Researcher: The target is a HIRAN domain-containing protein from Actinomycetota: MSERLRLWLERGASGYHLRDAATGEPVRWEDPRLRVVAVAGVSFRPGNVDDDSFDPGRPLALVREPENKHDPNAVAIWNEERTLQAGYVPREVAADLRGDEQAVSLWRVEGGLRVLVVPANAWVGLPR

The starting minibinder is: GLAVEVFEEYDGDKARVKVLVMLSNPKLSSLYSYAVSIPLEEYEKLSEEEKKELMRKEAEEAIEKALKNFEEDLKQ

Predicted starting complex, target first:
């Protein structure tokens, strides 16, 4: 019995809540299928993450760089259209990725971006 | 449940100590994010022990804030 993740991400006053979209039950942020990523290198690409293609809930592209001389496991994070790069998945996280994950923008922080990495078959929405 | 992640990040002339607090029970699952920024010049003057203590202190403060916010969120 496959447990496909269907997630609602709700922005609260002081935090973010995660629920199963079908049942309304809470989904633990600690679930090993989920990874909240602090994007590395945002400051080297000033202004890129301010583009609306990085707004909360927007899908993002994870792009491997096997020819990267500094880290052949490097995974770049781009907007869906692949026109703007936000930065990279941190090295220690990138080493653990399977390679078929999808990413969704969560929220901006000062000088940064948080991204949720989920399995390829997961679904993430923001309810109204 | 309670999980905490603490990490440092460098941004130009500043260091940031960031804390993620994940709290859950059968009714709610929430993530709270906190940070403190310190001038890089000042942060680099800290010993490794002092950096570790700063990270521990920030995590403890973040957990206290997150627990209060979680209880507030449960009332809704």
């Amino acid at each position: 019995m496959s447990e496909r993740l269907r997630l609602w991400l709700e922005r609260g006053a002081s935090g973010y809540h995660l629920r199963d979209a079908a049942t309304g039950e809470p989904v633990r942020w600690e679930d090993p299928r989920l990874r909240v990523v602090a994007v590395a290198g945002v400051s080297f690409r000033p202004g890129n993450v301010d583009d609306d293609s990085f707004d909360p809930g927007r899908p993002l592209a994870l792009v491997r760089e096997p020819e990267n001389k500094h880290d052949p496991n490097a995974v770049a994070i781009w907007n869906e259209e692949r026109t703007l790069q936000a930065g990279y998945v941190p090295r220690e996280v990138a080493a653990d990725l399977r390679g078929d994950e999808q990413a969704v923008s969560l929220w901006r922080v000062e000088g940064g971006l948080r991204v949720l990495v989920v399995p390829a078959n997961a679904w993430v929405g923001l309810p109204r | 449940g309670l999980a905490v992640e603490v990490f440092e990040e460098y941004d130009g002339d500043k260091a940031r100590v960031k804390v993620l607090v994940m709290l859950s029970n059968p009714k709610l699952s929430s993530l709270y994010s906190y940070a403190v920024s310190i001038p890089l010049e000042e942060y680099e003057k800290l010993s490794e022990e002092e950096k570790k203590e700063l990270m521990r202190k920030e995590a403890e403060e973040a957990i206290e804030k997150a627990l209060k916010n979680f209880e507030e969120d449960l009332k809704q």

Modeller: All structures and binding changes here come from computation, not measurement.

Researcher: Does D73E, in the binder's second helix, damage the interface?

Modeller: Yes, predicted binding suffers. D73 rests against target H17, whereas the glutamate variant cannot be placed reliably. The charge is unchanged, so the extra length may be the problem. The start remains the working design.

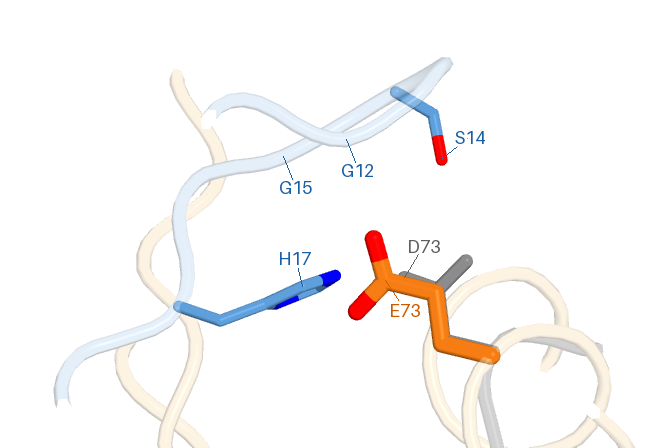
D73E overlaid on the earlier pose, with the old side chain gray, the new one orange and target G12, S14, G15 and H17 blue. In every panel, a dashed line is a polar contact in that particular model; the description keeps to bonds found in a majority of the models.

Researcher: How does M22K, in the binder's second strand, compare with the working design?

Modeller: It matches it closely in predicted affinity, so M22 stays. Both side chains lie against target W29 and E30, suggesting that lysine's flexible hydrocarbon stem can stand in for methionine.

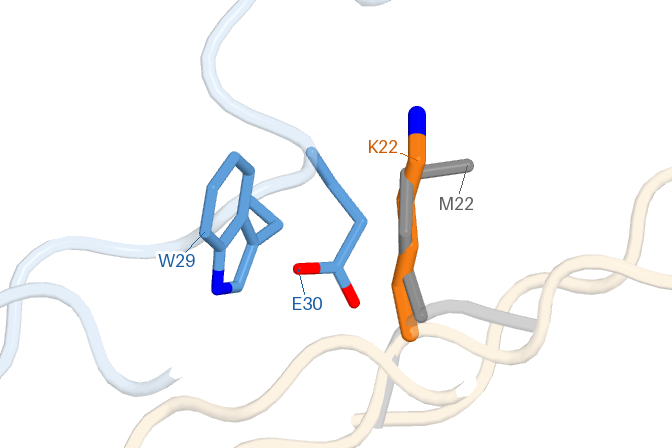
M22K beside target W29 and E30.

Researcher: How does P26W, in a binder loop, stack up?

Modeller: Roughly level in the model, and it is not kept. The proline grazes target E25 and P26, the tryptophan only target P26. Hydrogen bonds appear elsewhere, from binder D11 to target S43 and binder N69 to target S14, without evident benefit.

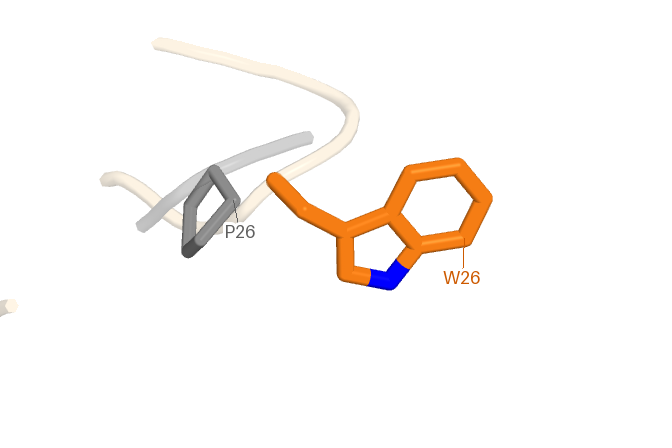
The binder's P26W swap, with no target residue near enough to draw.

Researcher: Does N69E, in the second helix, harm the interface?

Modeller: No, binding is expected to hold. Either residue sits against target S14, a contact that seems indifferent to the added charge. The working design keeps N69.

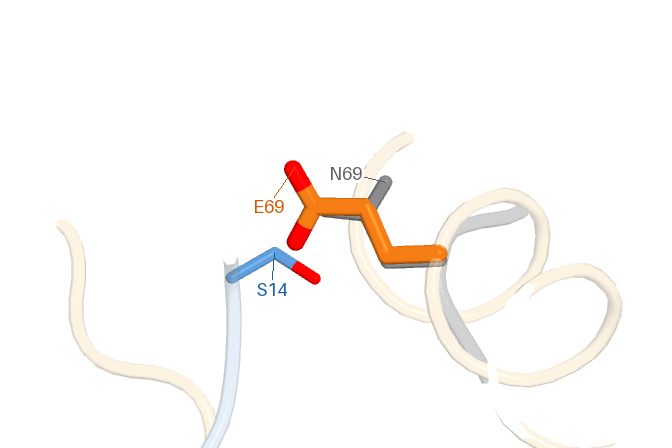
N69E beside target S14.

Researcher: How does S29N, in the binder's third strand, compare?

Modeller: It falls short in predicted affinity. Binder S29 makes a backbone-to-backbone hydrogen bond with target L18, nestles against target P26, and hydrogen-bonds to the backbone of target V27 and W29. The variant has no dependable bound arrangement, perhaps because asparagine is too large for a niche that suits a small hydroxyl.

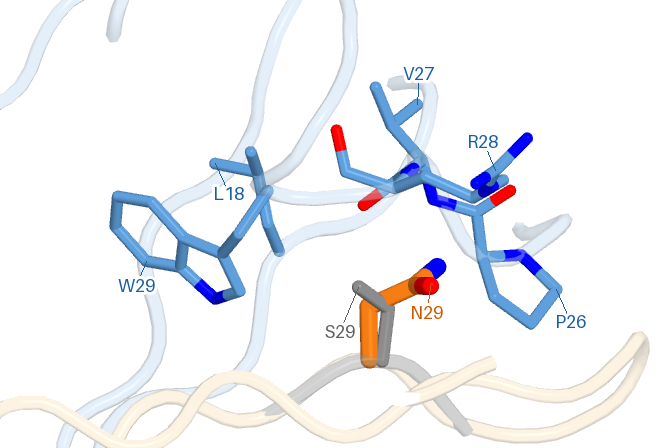
S29N overlaid on the earlier pose, among target L18, P26, V27 and W29.

Researcher: Where does M22H, in the second strand, stand?

Modeller: Behind the working design, by prediction. Methionine's packing with target W29 and E30 gives way to an uncertain placement. Since lysine is tolerated, this spot may need a long, flexible chain, which histidine's ring cannot imitate.

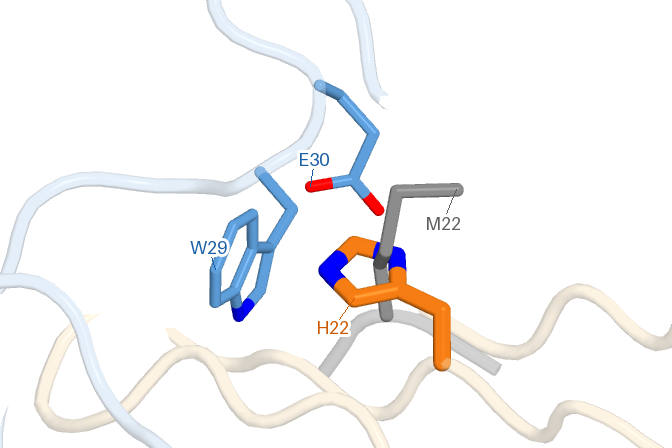
M22H with target W29 and E30.

Researcher: Does S33E, in the third strand, damage the interface?

Modeller: No, it is predicted to benefit binding. Serine only brushes target W107, while glutamate reaches target R114 and forms a salt bridge. Added length and a complementary charge plausibly explain the gain. S33E joins the working design.

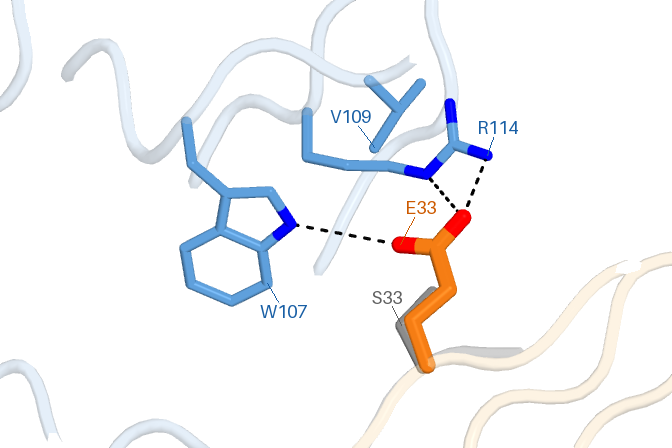
S33E with target W107, V109 and R114.

Researcher: How does the binder loop swap P26E compare with that updated design?

Modeller: It outperforms it in modelled affinity and is carried forward. Proline skims target P26, and glutamate skims target E25 and P26. Such faint contacts do not explain the improvement.

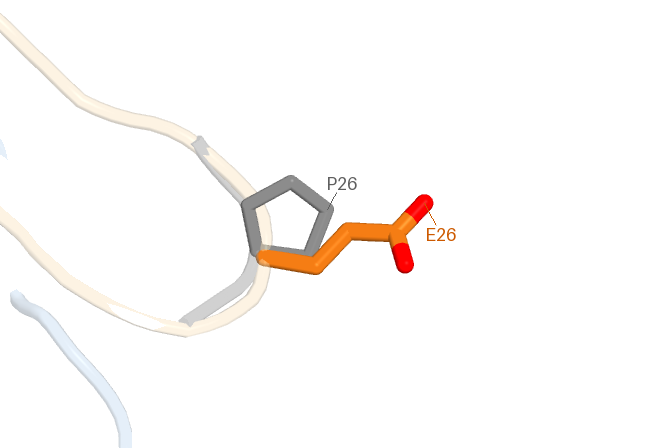
The binder's P26E swap, with no target residue within drawing range.

Researcher: How does S29P, in the third strand, stack up?

Modeller: Far behind on predicted binding. Serine's hydrogen bonds to target L18, V27 and W29 are replaced by no trustworthy fit. Proline lacks both a hydroxyl and a backbone NH, and it distorts strands. Together with asparagine's result, this suggests that both side chain and backbone matter here.

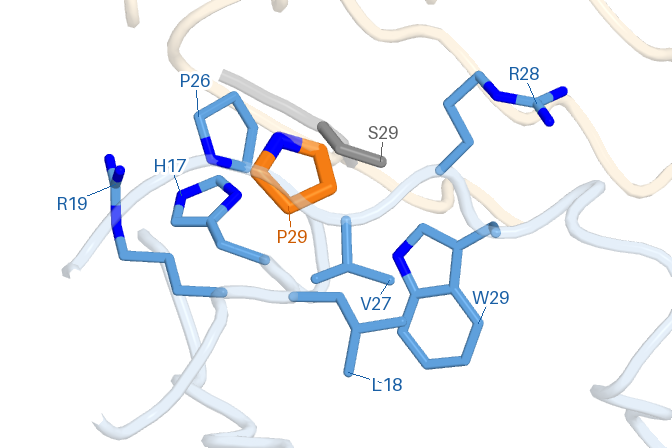
S29P overlaid on the earlier pose, near target L18, P26, V27 and W29.

Researcher: Does F7L, in the binder's first strand, hurt the interface?

Modeller: Yes, computed binding weakens. Phenylalanine presses against target A38, whereas leucine makes only glancing contact with target A38 and R114. Both are hydrophobic, so the ring's size and shape probably matter.

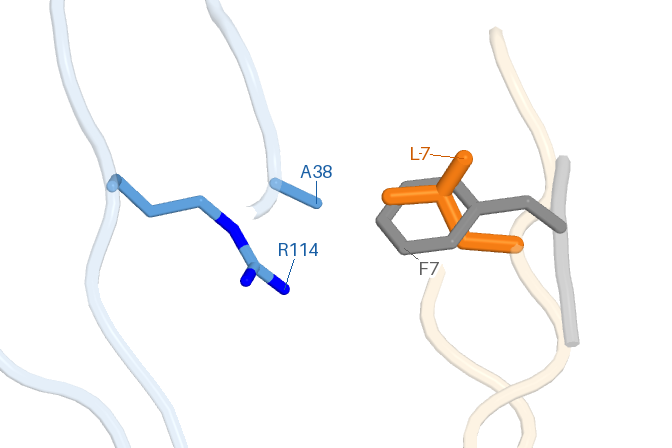
F7L beside target A38 and R114.

Researcher: How does E9Q, in the same strand, compare?

Modeller: It falls far short in predicted affinity. Binder E9 forms a salt bridge with target R114, and with glutamine the model cannot settle on a complex. The two are nearly the same size, which points to the negative charge as the important feature.

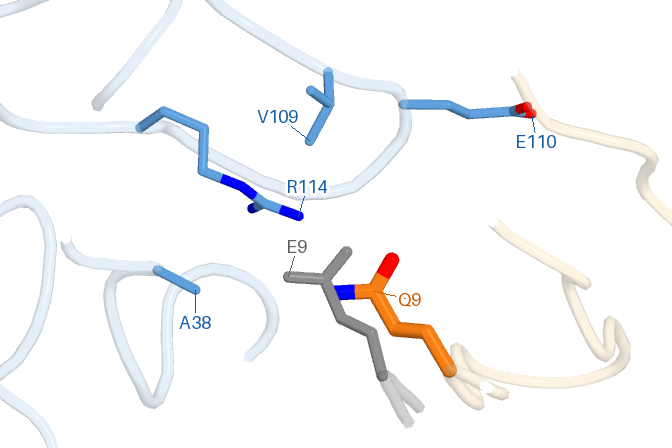
E9Q with target A38, V109, E110 and R114.

Researcher: Where does L20V, in the second strand, land?

Modeller: Far behind, in the prediction. Leucine lightly touches target V36, valine holds no consistent target contact, and binder S29 loses its packing with target P26. The shorter, beta-branched side chain may change how the sheet sits, though these small differences hardly explain so large a drop.

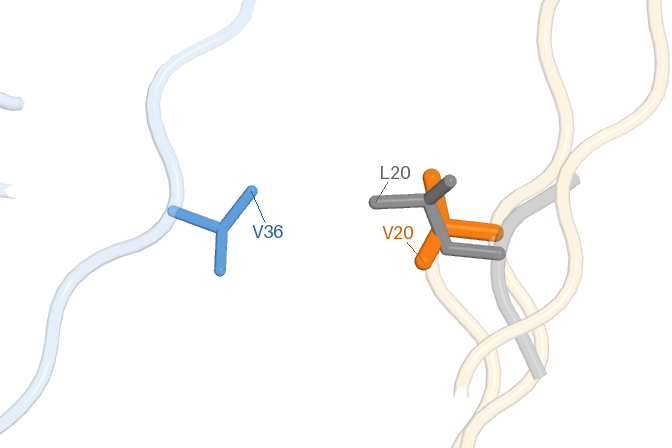
L20V near target V36.

Researcher: Does L31R, in the third strand, damage the interface?

Modeller: Yes, predicted binding suffers badly. Leucine lies against target W29 and W107 while its backbone hydrogen-bonds to that of target Y16. The arginine variant finds no convincing placement, probably because a long, charged side chain fits poorly in this hydrophobic patch.

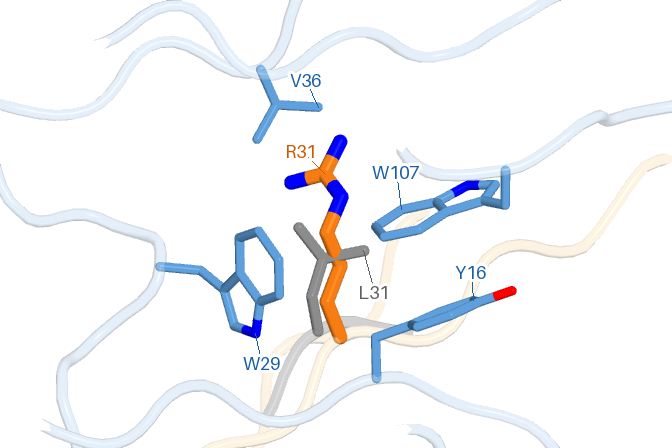
L31R among target Y16, W29, V36 and W107.

Researcher: How does E5R, in the first strand, compare?

Modeller: Its computed affinity is about the same, so E5 stays. Glutamate has no lasting target contact, while arginine hydrogen-bonds to the backbone of target V36. The cost of immobilizing a flexible side chain may offset that bond.

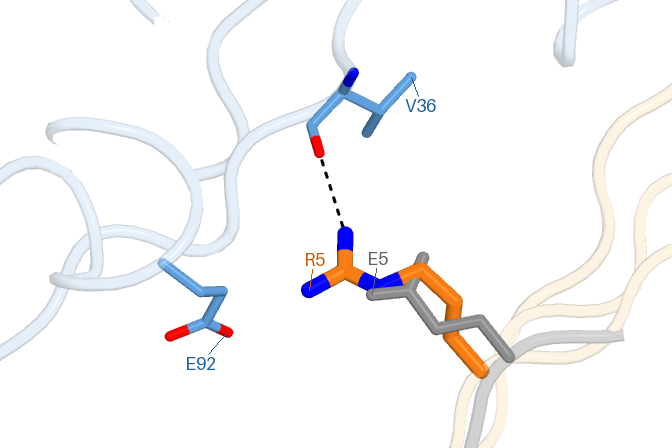
E5R with target V36 and E92.

Researcher: How does K18V, in the second strand, stack up?

Modeller: Ahead on predicted binding, so it enters the working design. Lysine puts a positive charge near target R114, which neutral valine merely grazes. Relief of that repulsion is the likely reason, though a new hydrogen bond from binder R16 to the backbone of target E110 may contribute.

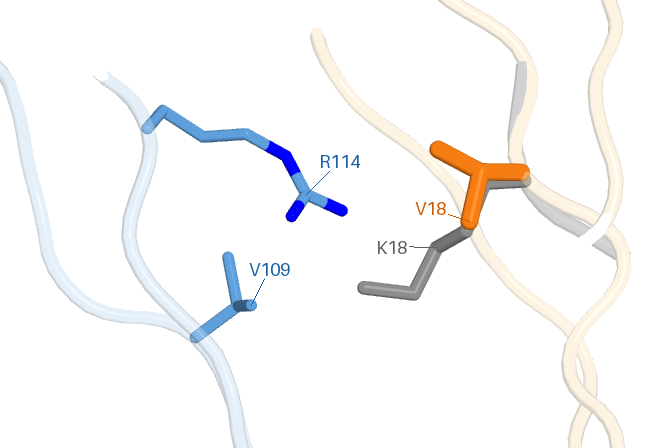
K18V beside target V109 and R114.

Researcher: Does L31V, in the third strand, harm the interface?

Modeller: No, modelled binding holds, and with no gain L31 stays. Valine preserves leucine's backbone bond to target Y16 and its packing with target W29 and W107. Set beside arginine's result, this suggests that hydrophobic character matters more than exact size.

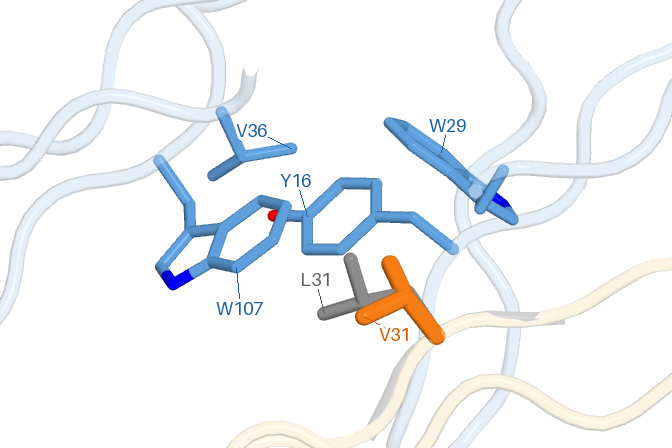
L31V among target Y16, W29, V36 and W107.

Researcher: Which design ranks best overall?

Modeller: The one carrying K18V, P26E and S33E. Its modelled interface is confident, and it is predicted to bind far better than the start: GLAVEVFEEYDGDKARVVVLVMLSNEKLSSLYEYAVSIPLEEYEKLSEEEKKELMRKEAEEAIEKALKNFEEDLKQ

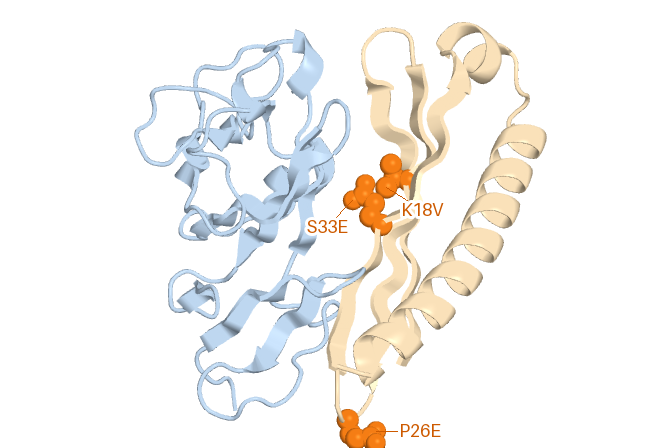
The whole final complex, with the target pale blue, the binder pale orange and the side chains changed by K18V, P26E and S33E as orange spheres.

Researcher: What does this target want from a binder?

Modeller: The predictions favor a third strand that pairs with the backbone of target Y16 and L18, with serine at binder position 29 and leucine or valine at 31, against the target's tryptophans. Around target R114, they favor glutamates at binder positions 9 and 33, and neutral valine over lysine at 18.

Elsewhere on the binder, they prefer phenylalanine at 7, leucine at 20, a long, flexible chain at 22, the short aspartate at 73 and, for unclear reasons, glutamate at 26. They argue against neutralizing position 9, shrinking 7 or 20, lengthening 73, or placing histidine at 22, asparagine or proline at 29, or arginine at 31.